# Mutating a nanobody against a lipocalin-like protein

The target is a lipocalin-like domain-containing protein from Prevotellaceae.

Target sequence: MKRWFLSILLTLACTCTWAQNTNEPFKGHLYNKEYKVYLHINFYQNNILIPGQELFGQVAGYFGADLDSRKWIFTNVTLKDNHTAALLVTNDYGSEDLEATLTAQPDGTFVFEQGKGSTIKFAIQRKWQKMPRRLVFVKQ

Starting nanobody, numbered sequentially along its chain: QLQLVESGGGLVQAGGSMRLSCAASGSISNYLMGWHRQAPGKQRELVAAIFLQNTKYDDSVKGRFTISRDNTKNTVYLQMNSLKVEDTAVYYCARISLRTGEASYWGQGTQVTVSS

Co-folded model of the target and the binder:
Amino acid sequence: MKRWFLSILLTLACTCTWAQNTNEPFKGHLYNKEYKVYLHINFYQNNILIPGQELFGQVAGYFGADLDSRKWIFTNVTLKDNHTAALLVTNDYGSEDLEATLTAQPDGTFVFEQGKGSTIKFAIQRKWQKMPRRLVFVKQ
Amino acid sequence: QLQLVESGGGLVQAGGSMRLSCAASGSISNYLMGWHRQAPGKQRELVAAIFLQNTKYDDSVKGRFTISRDNTKNTVYLQMNSLKVEDTAVYYCARISLRTGEASYWGQGTQVTVSS
Repeated sequence: MKRWFLSILLTLACTCTWAQNTNEPFKGHLYNKEYKVYLHINFYQNNILIPGQELFGQVAGYFGADLDSRKWIFTNVTLKDNHTAALLVTNDYGSEDLEATLTAQPDGTFVFEQGKGSTIKFAIQRKWQKMPRRLVFVKQ
Repeated sequence: QLQLVESGGGLVQAGGSMRLSCAASGSISNYLMGWHRQAPGKQRELVAAIFLQNTKYDDSVKGRFTISRDNTKNTVYLQMNSLKVEDTAVYYCARISLRTGEASYWGQGTQVTVSS
């Protein structure tokens, strides 16, 4: 009797994860473990606040890093369809910008691809670390 | 390099109105833009700022001044109504760092003189 309940609970947890990606894929916190970077987004309400910055108001989201406090801000989002978003991105220093896309994959992952403009980078241990053109994120 | 050029300053009587323009050599739509002023013998101070749909004003100009922009013209505006002699200053357009609150780029300034 106890083993059957544990199996049911594990099955329900797995299905809940996949269902969230199919309904509103561009809402939540997305993580890349290799580079220790994340996206914090809501492309449906554009209601993300950047902590500690008085003048920002609400934005569509941002790209951040665990080891650097700078943010790359999603200042414009166009939902191309249910699985593709086109982005305009500006660093929080107000010095660089770029185009990018975020694509929700059928397997539940997300591909962030940098386009025209600057390259997203962070200062990690006093060194610039540029992000690859393509990064894969998983929802948390 | 971004260049910012202010225009529209001049002499105006107290109670009057004036509109300043700031033409940018590049895109401003995704950046924090602001107007600062420097009165004689005073430090430069932020007057108004705009980022996306959000605006902020110094208390001394609230209800009298309005910041706006036209992204297709890469131009920021400051509409100044009910002008006071205390508003006499050089007005500077700036692109401001979201992170530090300091200007990354300044214009050359335009003089506004309010006579009584």

Every structure and binding outcome here is computed, not measured.

## Round 1

Problem: Does the L32->V, R99->N variant improve on the template, the best design so far and initially the starting nanobody?

Solution: No, it is predicted to be a large step backward. In the template, CDR1's L32 rests against target L55, while CDR3's R99 forms a salt bridge with target D92 and hydrogen bonds to S69 and Y93. The variant cannot be placed reliably, so blaming the lost charge is only an inference.

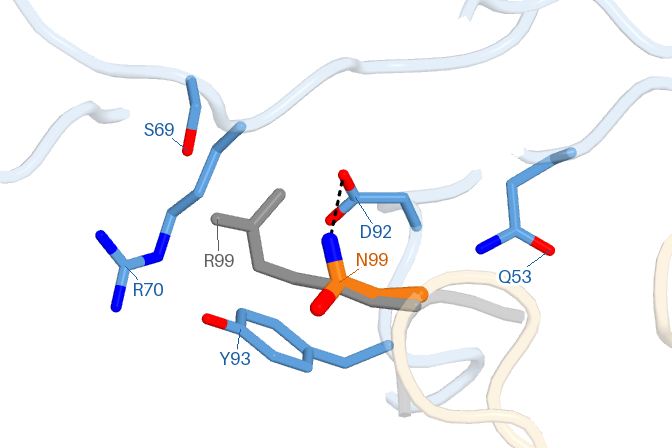
R99->N near target S69, D92 and Y93, with the old side chain gray, the new one orange and target residues blue. These views use one predicted model apiece and draw its polar contacts as dashes; the text counts only contacts that most of the models share.

## Round 2

Problem: Tighter or looser binding after L98->I and R99->S in CDR3?

Solution: Much looser, by prediction. The template's L98 lies against target F56 and pairs its backbone with that of D92. No dependable complex emerges for the variant, but serine plausibly lacks the reach and charge to replace arginine.

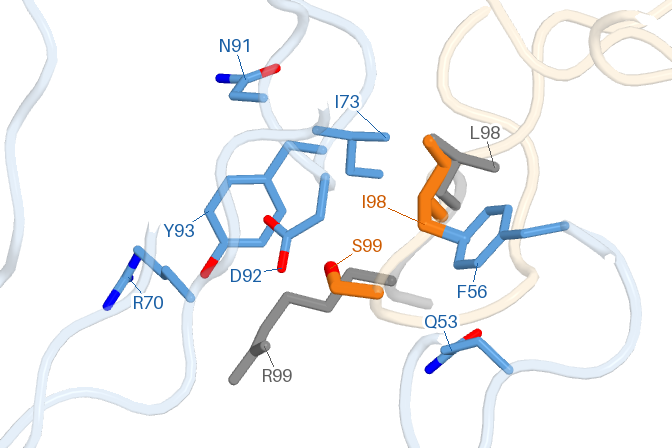
L98->I and R99->S beside target F56, D92 and Y93.

## Round 3

Problem: The budget only covers variants that improve binding. Does Y31->R with N54->W qualify?

Solution: It doesn't; predicted binding drops sharply. In CDR1, arginine forms a salt bridge to target D97 and a hydrogen bond to T90, but forfeits tyrosine's packing against T90, G94 and D97. In CDR2, tryptophan trades a hydrogen bond to target F56's backbone for contacts with G57 and Q58. The new interactions apparently cannot replace the old.

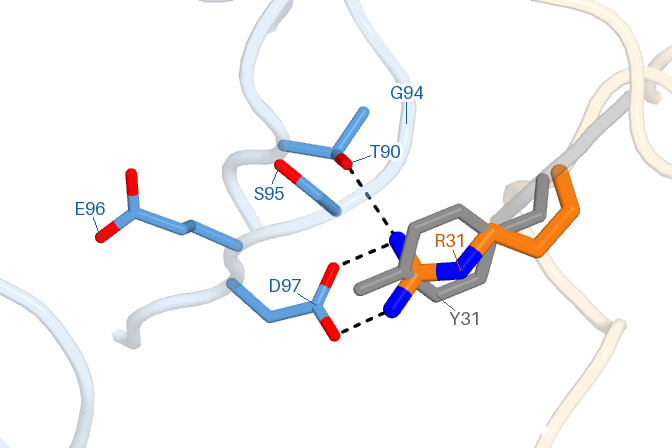
Y31->R with target T90, G94 and D97.

## Round 4

Problem: Would S97->R in CDR3 hurt how this binder sticks to the target?

Solution: Yes, it is predicted to hurt badly. The small serine sits against target Y93. Arginine may be too bulky there, though the variant yields no trustworthy arrangement to confirm this.

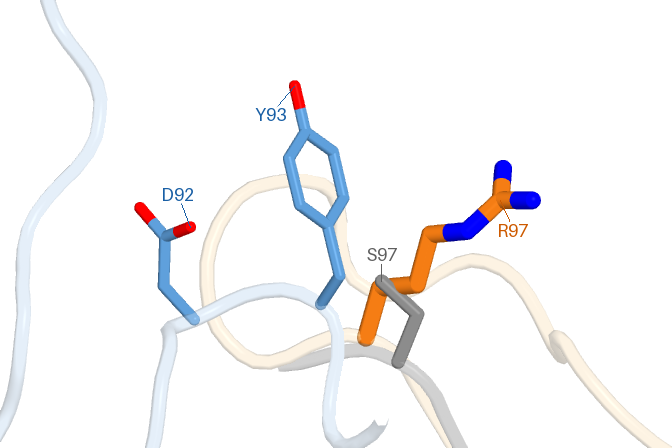
S97->R near target D92 and Y93.

## Round 5

Problem: Is complex formation favoured or disfavoured by Y31->F with R99->T?

Solution: Disfavoured, in the prediction. Phenylalanine keeps the ring's packing but lacks the hydroxyl to bond with target D97. Threonine still touches target D92 and gains a backbone hydrogen bond to Q53, yet loses the salt bridge and the S69 and Y93 contacts. Either mutation could be responsible.

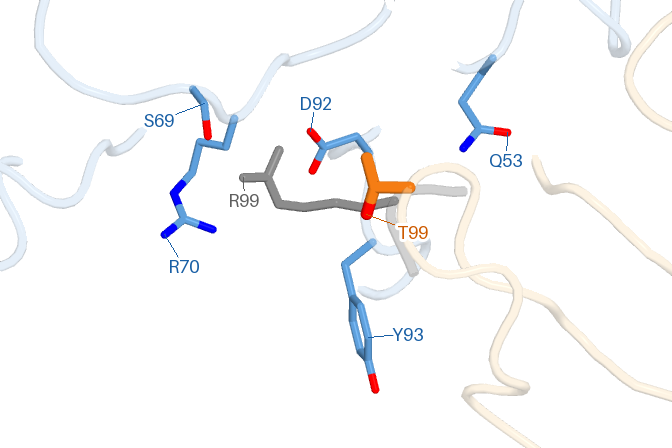
R99->T among target Q53, S69, D92 and Y93.

## Round 6

Problem: Is the S97->D variant an improvement over the template?

Solution: No, it is modelled as a big step backward. Aspartate still meets target Y93, but binder R99 loses hydrogen bonds to target Y93 and the S69 backbone, and binder Y31 leaves target T90. Since arginine also fares badly, position 97 seems to prefer a small, uncharged residue.

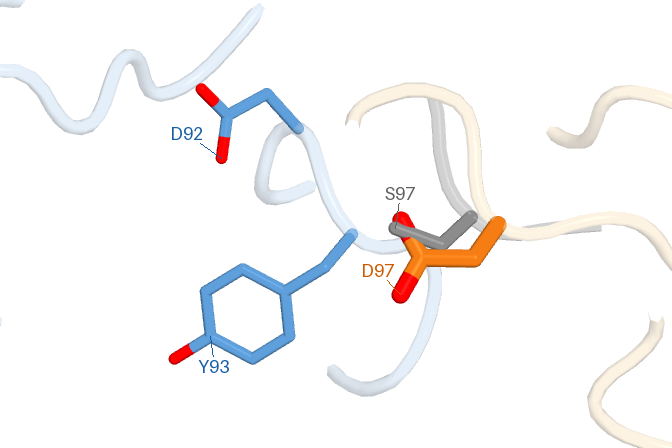
S97->D beside target D92 and Y93.

## Round 7

Problem: Tighter or looser binding after N30->Y and Y31->Q in CDR1?

Solution: Far looser binding is expected. Tyrosine at 30 retains contact with target T75 and L88 but drops the hydrogen bond to T75. Glutamine holds only target G94, giving up T90 and D97, and binder R99 separates from target Y93. The disturbance appears to spread beyond CDR1.

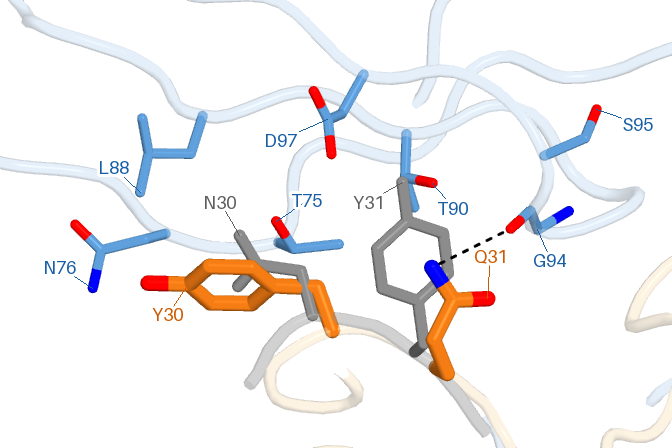
N30->Y and Y31->Q with target T75, L88, G94 and D97.

## Round 8

Problem: With budget only for improved binders, does N30->Y with L32->I qualify?

Solution: It doesn't; computed binding falls steeply. The template's N30 hydrogen-bonds to target T75, and its L32 touches target L55. The variant's placement is too uncertain for contacts to explain the drop.

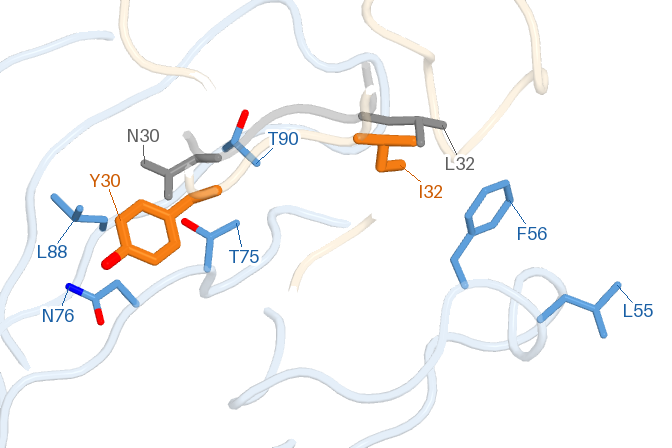
N30->Y and L32->I near target L55, F56 and T75.

## Round 9

Problem: Would N54->S with R99->T hurt the binder's hold on the target?

Solution: Yes, a large loss is predicted. Serine only grazes target F56, whose backbone asparagine hydrogen-bonds. Threonine reduces arginine's network to simple contact with target D92. Both rounds with R99->T lose ground, although neither isolates it.

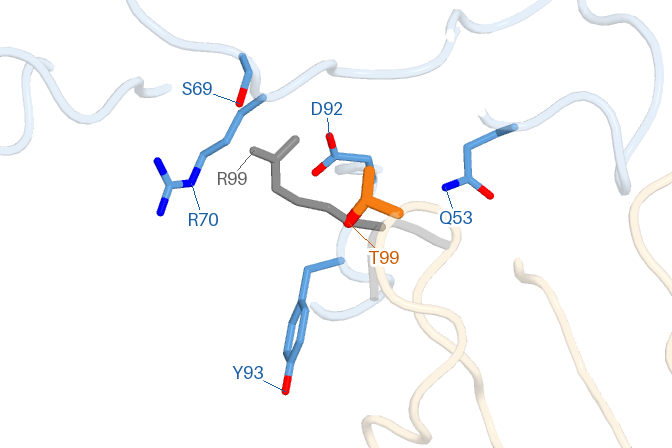
R99->T beside target S69, R70, D92 and Y93.

## Round 10

Problem: Is complex formation favoured or disfavoured by I28->V in CDR1?

Solution: Favoured, by prediction, and this variant becomes the template. Neither residue consistently touches the target, so contacts do not explain the gain.

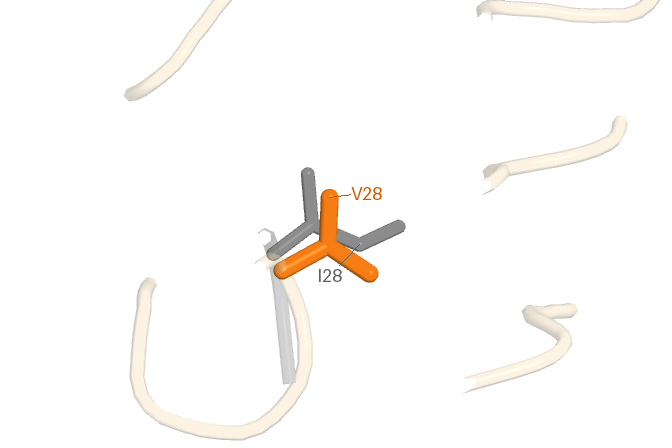
I28->V, with no target residue close enough to draw.

## Round 11

Problem: Is the N54->T, L98->M variant an improvement over the template?

Solution: Yes, a predicted improvement, and both mutations join the template. Threonine preserves the packing against target F56 and the hydrogen bond to its backbone. Flexible methionine keeps leucine's contacts and also reaches target Q53 and I73. That fuller fit may help, but neither mutation is tested alone.

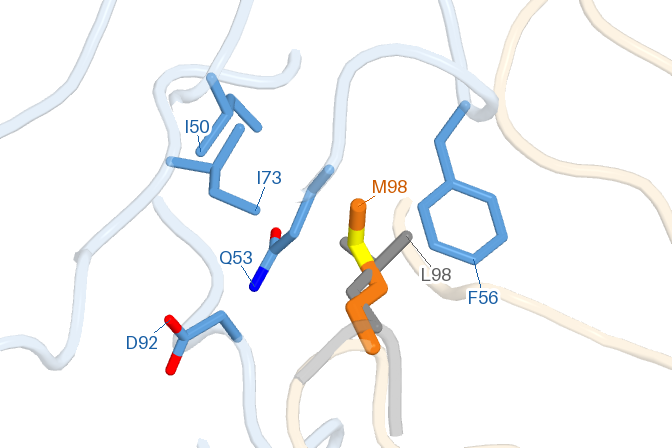
L98->M among target Q53, F56, I73 and D92.

## Round 12

Problem: Tighter or looser binding after R95->H and M98->N in CDR3?

Solution: Neither, really; predicted binding is similar, so the template stands. Histidine maintains arginine's contacts with target G94. Asparagine leaves target Q53 and F56 but keeps I73 and the D92 backbone pairing, which may matter more. Binder T54 loses its hydrogen bond to target F56 while gaining contact with G57.

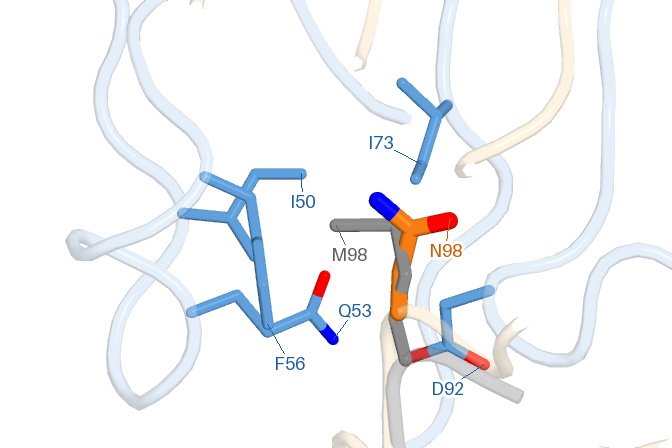
M98->N with target Q53, F56, I73 and D92.

## Round 13

Problem: Only better binders fit the budget. Does Y31->W with R99->H qualify?

Solution: It doesn't; modelled binding goes down. Tryptophan spreads onto target S95 and E96 but loses the hydrogen bond to D97. Histidine hydrogen-bonds to target D92 and Y93 without forming arginine's salt bridge. Broader contact seemingly does not offset these polar losses.

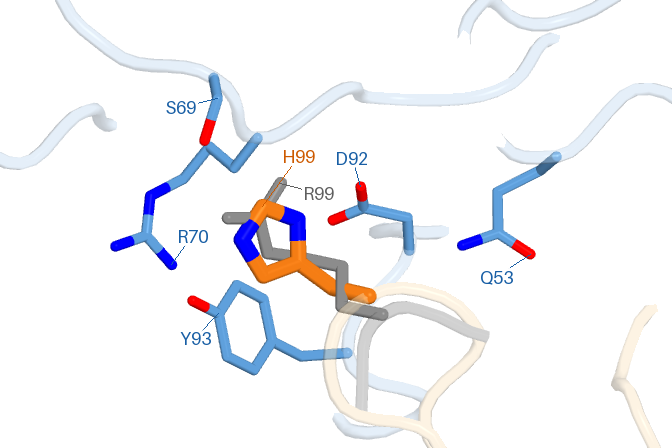
R99->H near target S69, R70, D92 and Y93.

## Round 14

Problem: Would L32->I with R99->L hurt how this binder sticks?

Solution: Yes, it is expected to hurt greatly. Position 32 touches target F56 either way. Leucine at 99 keeps the backbone pairing with target D92 but loses the salt bridge and the S69, R70 and Y93 contacts, making it the likelier cause.

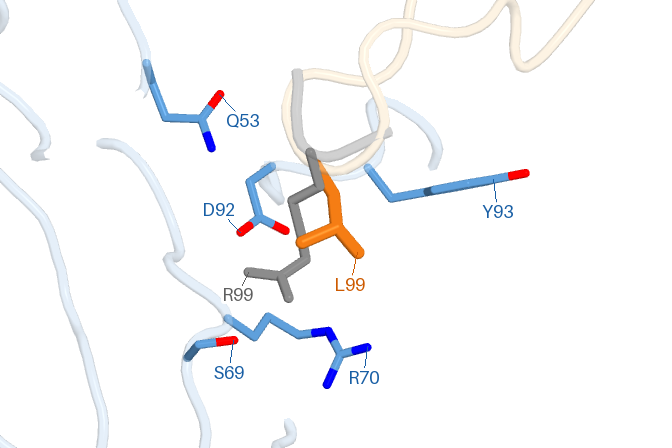
R99->L among target S69, R70, D92 and Y93.

## Round 15

Problem: Is complex formation favoured or disfavoured by I96->L and S104->L in CDR3?

Solution: Favoured, as computed, and both are kept. Position 96 only brushes the target before and after. Leucine at 104 exchanges a hydrogen bond to target Y93's backbone for packing along Y93, G94 and S95, plausibly covering that loop better. Elsewhere, binder N30 and S97 gain hydrogen bonds while R99 loses one, and neither mutation can take sole credit.

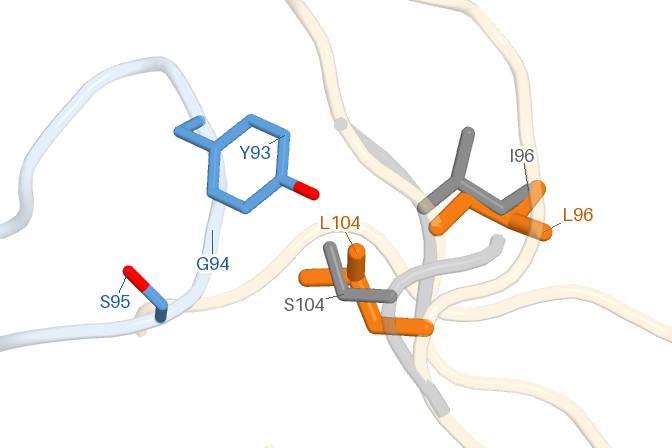
I96->L and S104->L beside target Y93, G94 and S95.

## What this target wants

The best design carries I28->V, N54->T, I96->L, L98->M and S104->L. It is predicted to bind far better than the starting nanobody, with a confidently modelled interface.

Final sequence: QLQLVESGGGLVQAGGSMRLSCAASGSVSNYLMGWHRQAPGKQRELVAAIFLQTTKYDDSVKGRFTISRDNTKNTVYLQMNSLKVEDTAVYYCARLSMRTGEALYWGQGTQVTVSS

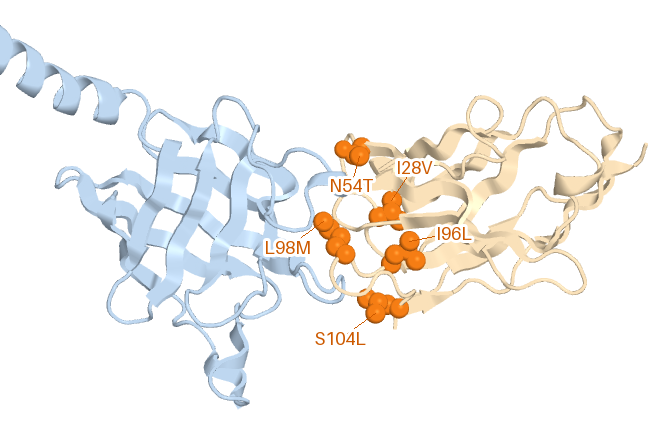
The final complex, with the target pale blue, the binder pale orange and the mutated side chains as orange spheres.

The predictions favour a CDR3 that grips the target's D92 to S95 loop. On the binder, that means arginine at 99 for the salt bridge, small neutral serine at 97, and a residue at 98, such as methionine, that pairs backbones with target D92 and reaches I73. Leucines at binder 96 and 104 are favoured together.

In CDR1 and CDR2, they favour valine at 28, asparagine at 30, tyrosine's ring and hydroxyl at 31, and threonine at 54. Hydrophobic binder residues L32, F51 and L52 cover target F56, I73 and T75.

They argue against charge at binder 97, and against replacing binder N30, Y31, L32 or R99, although those replacements appear only in paired mutations.